A leucine at the start of a helix, just past a proline-bearing loop, marked the binding site on the globin-like protein of Basidiobolus meristosporus CBS 931.73. It offered a binder both a nonpolar side chain and a backbone available for hydrogen bonding.

The target sequence was: MSSTCSSVPTLLDLFSERMVEVLVDRFYKYNLRDRNIKHFFKGVNMEHLKSMQTKYLLHVLGGKQYNGRSMRAAHKRLLDFKDKHFDSILKNLTKAMKDIKLSDPIIKLVLSSAESTRDEVLGR

The starting binder, a 116-residue nanobody, was: QLQLVESGGGLVQAGGSLRLSCTASGSVFLQGWFRQGPGKEREFVAYIDVEDGSTYYADSVKGRFTISRDNAKNTLYLQMNSLKSEDTAVYYCAAFPLSQLGRGIWGKGTRVTVSS

The two are predicted to dock like this:
Amino acid sequence: MSSTCSSVPTLLDLFSERMVEVLVDRFYKYNLRDRNIKHFFKGVNMEHLKSMQTKYLLHVLGGKQYNGRSMRAAHKRLLDFKDKHFDSILKNLTKAMKDIKLSDPIIKLVLSSAESTRDEVLGR
Amino acid sequence: QLQLVESGGGLVQAGGSLRLSCTASGSVFLQGWFRQGPGKEREFVAYIDVEDGSTYYADSVKGRFTISRDNAKNTLYLQMNSLKSEDTAVYYCAAFPLSQLGRGIWGKGTRVTVSS
Repeated sequence: MSSTCSSVPTLLDLFSERMVEVLVDRFYKYNLRDRNIKHFFKGVNMEHLKSMQTKYLLHVLGGKQYNGRSMRAAHKRLLDFKDKHFDSILKNLTKAMKDIKLSDPIIKLVLSSAESTRDEVLGR
Repeated sequence: QLQLVESGGGLVQAGGSLRLSCTASGSVFLQGWFRQGPGKEREFVAYIDVEDGSTYYADSVKGRFTISRDNAKNTLYLQMNSLKSEDTAVYYCAAFPLSQLGRGIWGKGTRVTVSS
């Protein structure tokens, strides 16, 4: 994978391409079904939404740049996104990681990285 | 600052064995080995959970390589048996401390060459 050529190892180096694909799909589906946050996605093009969540996960895994400001500008409902909604995102990410049988230490590292993005995602 | 010191690479005949070592200067949570063969991308080899000792291996090395750790010395090992020419690579120790938020540290690498 071209993203693994960096001088610093990242969590992405521990994932195969297939593992990332399944993780994104599971995370996306849990978010769409989550009663606490699903309303933020009403009226959003589904391919665009999945692309945005893919970019977010690749950032969390240490691979890609993330632009939370651009994401909020494109989806105005995300301006009302609060800490409790971000907590739901973390729960759904945890469920997705367990579905693909990630080891507990990897899950903990990924959640720690995702937590570091809270302020950027919330625009504060 | 976390530092990794590795050793143990060298030239070995096919079917032979080598043991790689990697000592960490500070706390680590996940530690493992990666390798980069000629003309190939860097690939995962094995990692160990420092807390409970659980081990994880790439399919290409299962049954031949053993990862282990001496917690008192803060040292990671890779015992490589039944070596094949396709195991020729630079082997990198990697460590992921919790304080780096998903980013880790590479060692400088140690070269393993398996001759036929």

Residues are numbered sequentially along each chain, not by an antibody scheme. All structures and effects on binding were computed, and none was measured in the laboratory.

In the starting model, binder F96 lay against that leucine, target L11, and against P9, T10, L14 and L109. Binder G102 and G104 made main-chain hydrogen bonds to target L11 and P9, respectively, while binder F29 and L30 covered the target helix bearing P105 and L109. Each mutant was compared with the reference, meaning the best design up to that point.

G102A was predicted to leave binding about unchanged. The alanine kept the backbone hydrogen bond to target L11 and also rested against that residue, while binder S99 and Q100 gained hydrogen bonds to target S112 and S116. A methyl group apparently fitted here, but the added contacts brought no clear advantage, and the starting design remained the reference.

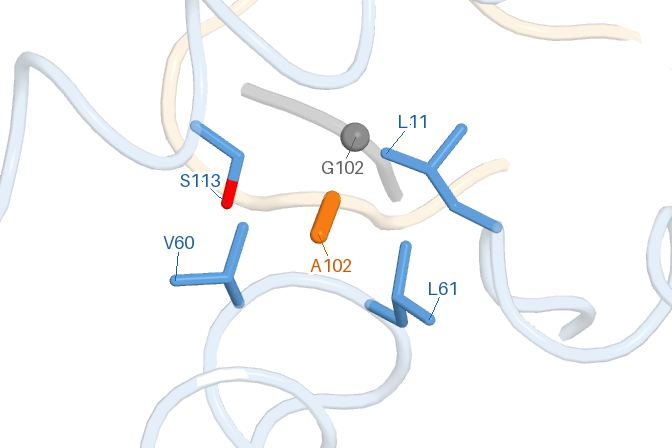
G102A is shown with the old residue in gray, the new one in orange, and target L11, V60, L61 and S113 in blue. Here and below, any dashes link polar atoms that lie close in one sampled model; a bond that most other predictions lack is treated as absent in the text.

The binder bearing D49L underperformed the reference in the predictions. The aspartate had rested against target P105, and the mutant could not be placed reliably on the target. Leucine might seem a natural partner for a proline ring, but no dependable contacts were available to explain why it fared worse.

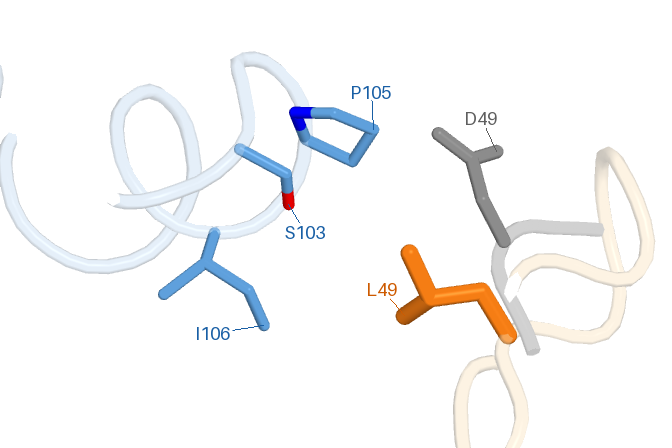
D49L is shown with target S103, P105 and I106.

Carrying G104M, the nanobody was expected to be a far weaker binder than the reference. The glycine had bonded to the backbone of target P9, and no trustworthy binding arrangement emerged with methionine. Glycine permits close approach and unusual backbone angles, either of which this position may have required.

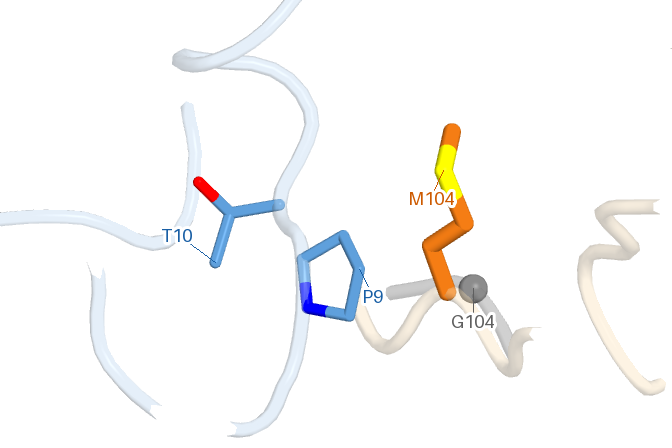
G104M is shown beside target P9 and T10.

P97Q appeared beneficial to predicted binding, and this mutant became the reference. Both proline and glutamine only grazed target L109, but farther along the binder loop, L101 gained contact with target H59 and the G102 backbone bonded to target S113. The benefit was therefore probably indirect: removing the constraint of the proline ring may have let the loop settle more favorably.

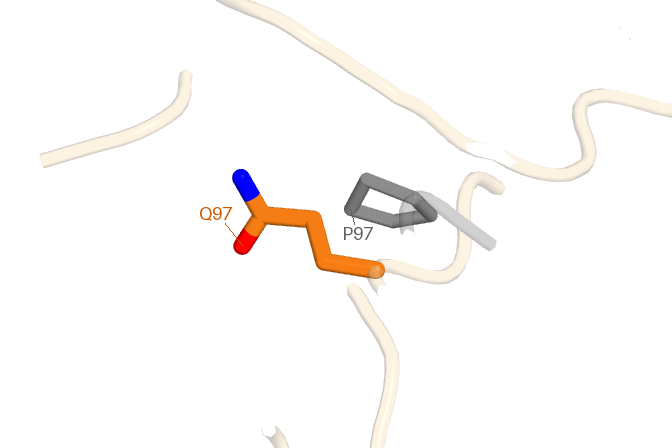
P97Q is shown on the binder, with no target residue close enough to be drawn.

D49L, now on the Q97 background, was computed to leave the binder less able to bind the target. Leucine touched target P105 as aspartate had. Binder E51 gained a salt bridge to target K108, but binder L30 lost contact with target P105. The leucine may have disturbed nearby packing, and the change was not kept.

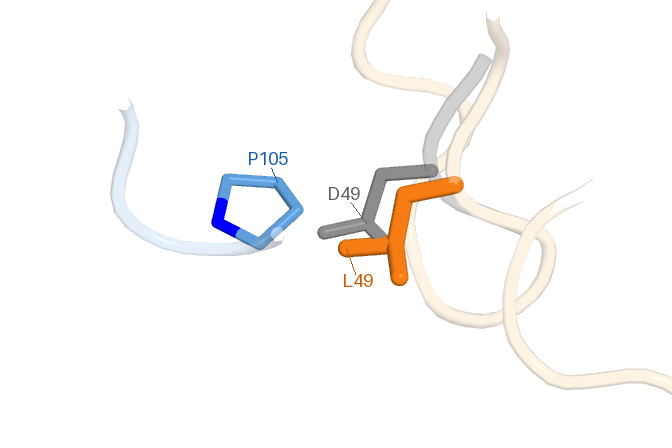
D49L is shown next to target P105.

The prediction for G104M on the Q97 background was that it greatly weakened binding. Where glycine had paired with the backbone of target P9, methionine again yielded no reliable complex. Whatever freedom Q97 gave the loop, it seemed insufficient to accommodate a long side chain here.

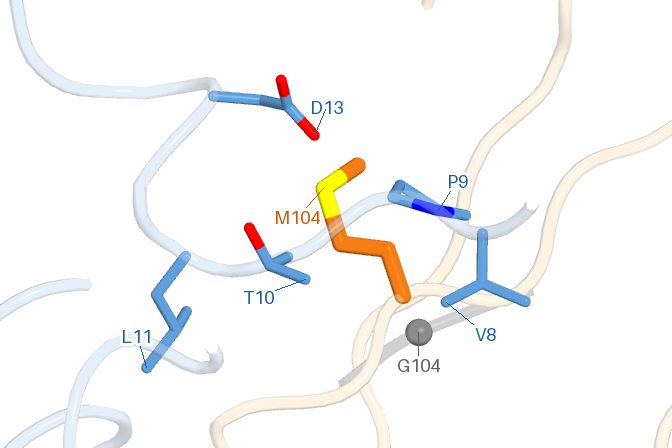
G104M is laid onto the earlier design's pose, with target V8, P9, T10, L11 and D13.

The binder bearing G104V fell far below the reference in predicted binding. Its position on the target was also uncertain, leaving the fate of the bond to target P9 unknown. Since short, branched valine fared as poorly as flexible methionine, the likely problem was the loss of glycine itself.

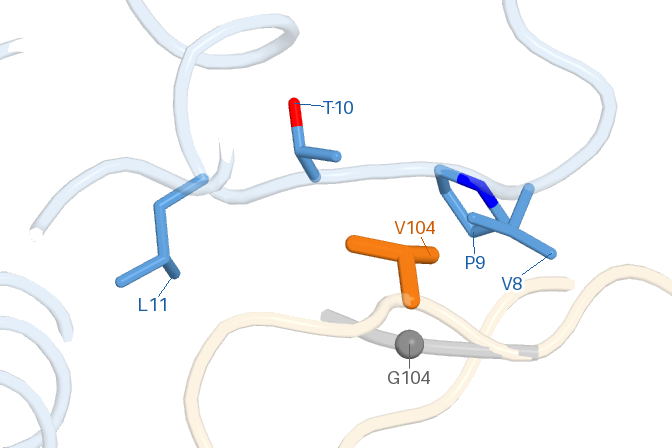
G104V is laid onto the earlier design's pose, with target V8, P9, T10 and L11.

With G102H+R103M, the nanobody was modelled as a far weaker binder than the reference. H102 kept the backbone bond to target L11 and pressed against L11, L61 and G62, but lacked the bond to target S113. M103 lay against target V8, which arginine had only brushed. Elsewhere, binder L101 lost target H59 and binder Y56 lost target P105. The bulky histidine may have displaced the loop, although the effects of the two changes could not be separated.

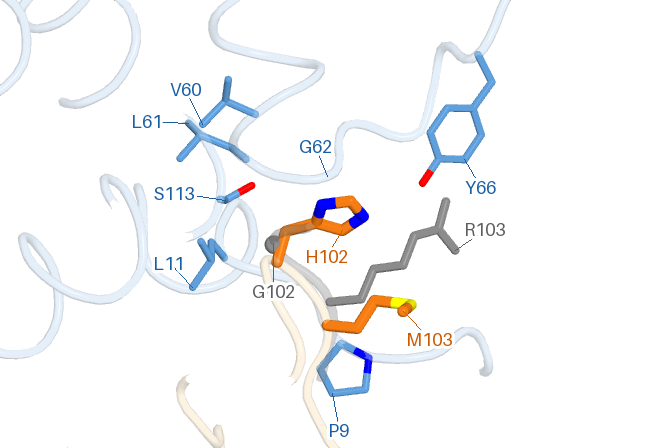
G102H+R103M is shown with target P9, L11, V60, L61, G62, Y66 and S113.

L98Q+G102K appeared highly detrimental to computed binding. In the reference, binder L98 lay against target L109 and S112, and binder G102 bonded to target L11 and S113. The mutant gave no dependable structure for comparison. Either a polar amide replacing the leucine or a long, charged side chain replacing the glycine could have been responsible.

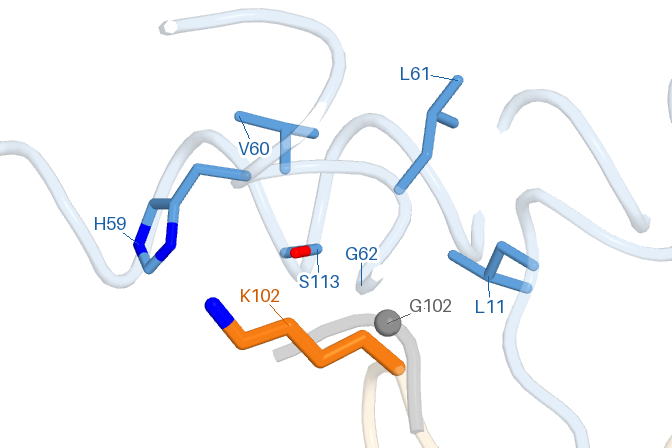
The G102K change is shown with target L11, H59, V60, L61, G62 and S113.

L98K alone was predicted to leave the binder much less able to bind. Lysine gave up the leucine's contacts with target L109 and S112 and found no consistent partner. Binder F29 also parted from target K108 and L109, and binder Y47 from target I106. This suggested that nonpolar packing at position 98 supported the wider interface, and that a positive charge near target K108 may have been unwelcome.

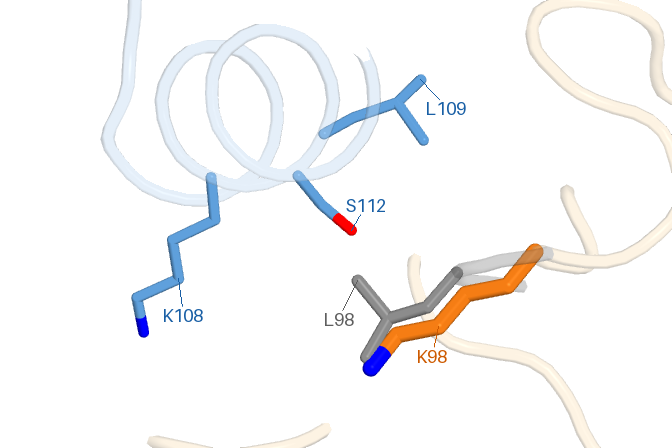
L98K is shown with target K108, L109 and S112.

The expectation from modelling was that Y47K+L98Y sharply weakened binding. Binder Y47 had touched target L14 and I106 and hydrogen-bonded to S103, while binder L98 had covered target L109 and S112. The mutant could not be positioned with confidence. Lysine probably replaced the aromatic ring poorly, and tyrosine may have been too large at 98, but neither effect was isolated.

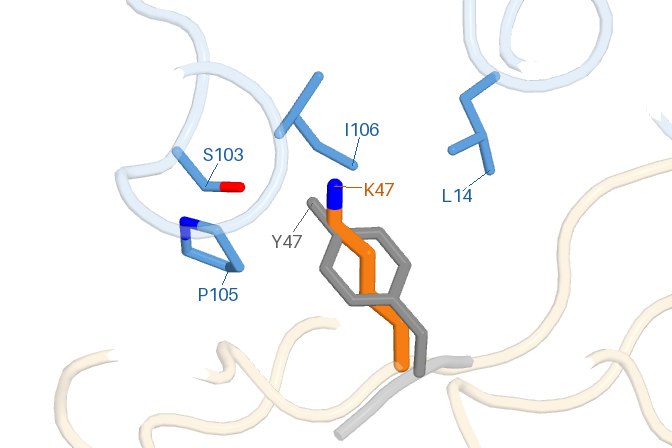
The Y47K change is laid onto the earlier design's pose, with target L14, S103, P105 and I106.

The binder bearing S99G+G102S outperformed the reference in the predictions, and both changes were carried forward with Q97. Whereas S99 had scarcely reached target S112, G99 formed a backbone hydrogen bond to it. S102 retained the bonds to target L11 and S113, nestled against L61 and G62, and added a hydrogen bond to the G63 backbone. Binder Y47 lost contact with target L14. A more pliable loop and a better-filled space at 102 could each have contributed.

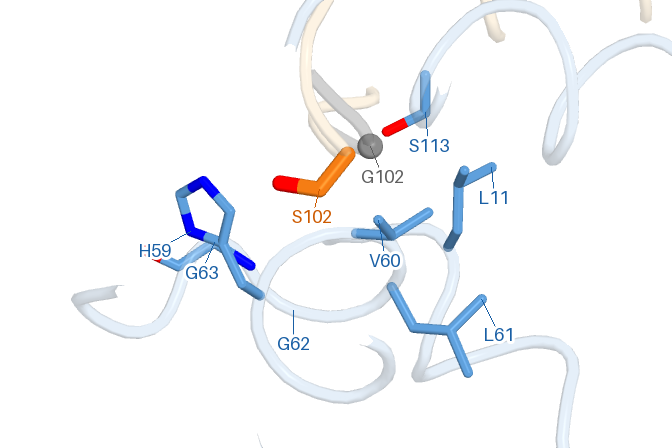
The G102S change is shown with target L11, H59, V60, L61, G62, G63 and S113.

Carrying R103M+G104L, the nanobody was expected to bind far more weakly than the new reference. R103 had only skimmed target P9 and T10, whereas G104 held the backbone bond to P9. No reliable complex was obtained. The earlier single changes at 104 made leucine the likelier cause, though a cost from M103 could not be excluded.

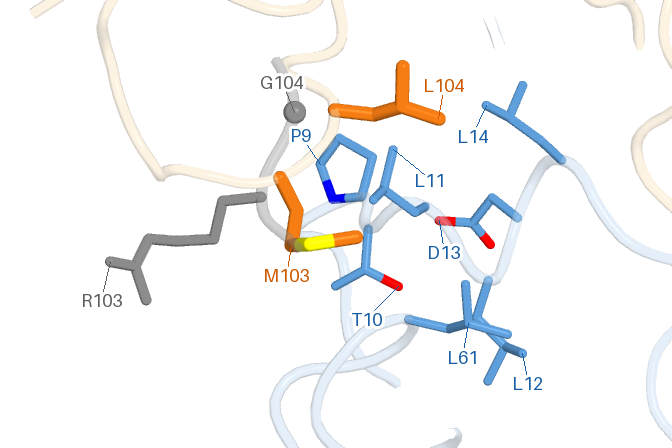
R103M+G104L is laid onto the earlier design's pose, with target P9 through L14 and L61.

Y47D+L101I appeared severely detrimental to predicted binding. The reference had used Y47 to reach target S103 and I106, and L101 to reach target H59, but the mutant's placement was unresolved. Aspartate may have put a charge against a nonpolar surface, and isoleucine, which branches nearer the backbone than leucine, may have fitted the loop poorly.

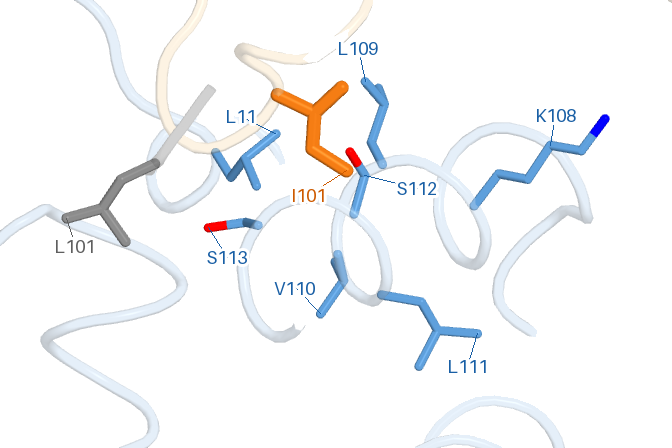
The L101I change is laid onto the earlier design's pose, with target L11 and K108 through S113.

Y47H+L101N was computed to leave the binder far less able to bind the target. Histidine preserved the tyrosine's contacts with target S103 and I106, while N101 exchanged packing against target H59 for a hydrogen bond to S116. Binder S102 gained contact with target L11 but lost its contact with G62 and its bonds to G63 and S113. These losses pointed to a loop shifted by the change at 101, without clearing H47 of a role.

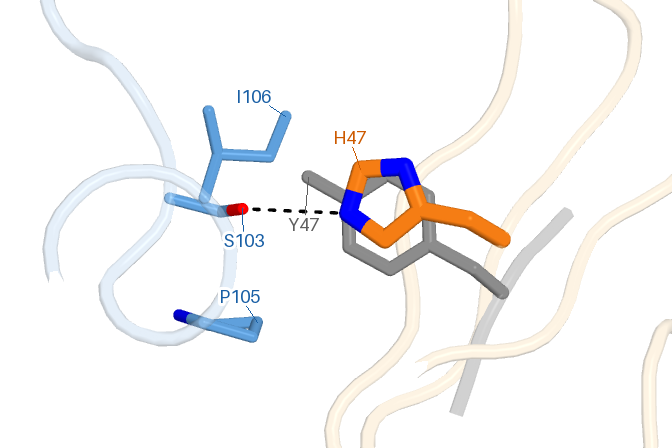
The Y47H change is shown with target S103, P105 and I106.

S102A was predicted to strengthen binding, and the mutant became the reference. Alanine kept the backbone bonds to target L11 and S113 and the packing against L61 and G62. The bond to target G63 disappeared, while binder Y47 regained target L14. The serine hydroxyl may not have repaid the cost of shedding its water. Because alanine had been no better than glycine in the starting design, its value may have depended on the loop formed with Q97 and G99.

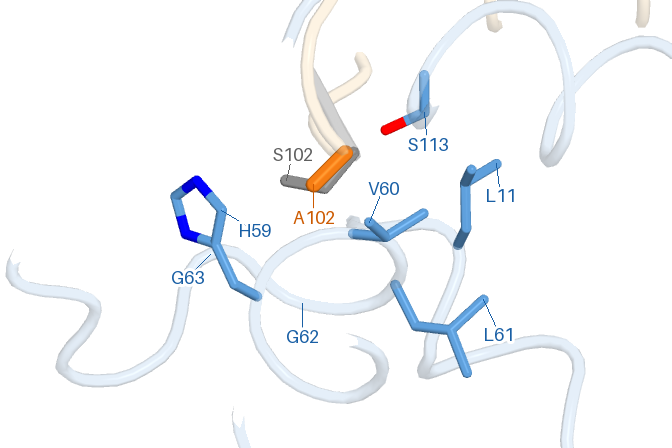
S102A is shown with target L11, H59, V60, L61, G62, G63 and S113.

The best design overall differed from the start by P97Q+S99G+G102A. It was predicted to bind far better than the starting nanobody, with moderate confidence in the modelled interface.

Its sequence was: QLQLVESGGGLVQAGGSLRLSCTASGSVFLQGWFRQGPGKEREFVAYIDVEDGSTYYADSVKGRFTISRDNAKNTLYLQMNSLKSEDTAVYYCAAFQLGQLARGIWGKGTRVTVSS

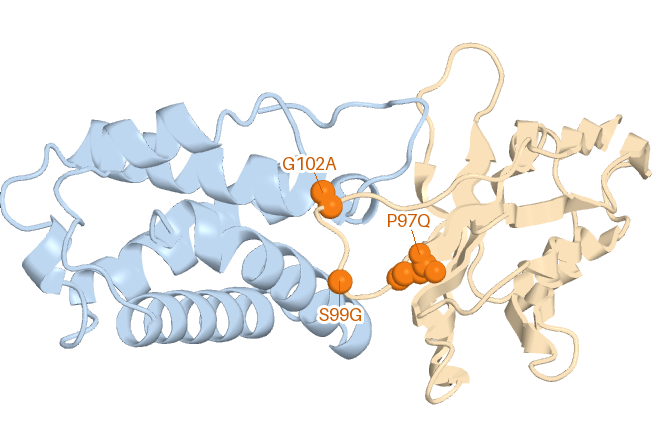
The whole final complex is shown with the target in pale blue, the binder in pale orange, and the side chains that differ from the start as orange spheres.

For this target, the predictions favored a binder loop that hydrogen-bonded through its backbone to target P9, L11, S112 and S113, flanked by nonpolar packing. In the binder, that meant glycine at 104, a small residue such as alanine at 102, and glutamine over proline at 97, with glycine at 99 supported only as part of a pair. They favored keeping leucine at 98 against target L109 and, on the evidence of paired changes, leucine at 101 against target H59 and tyrosine at 47 against target L14, S103 and I106. Aspartate was preferred to leucine at 49. Binder F29, L30, F34, F96 and W106 supplied further packing but were never varied. The predictions argued most directly against a side chain at 104 or lysine at 98, and more tentatively against bulk at 102 or trading nonpolar packing at 101 for a hydrogen bond.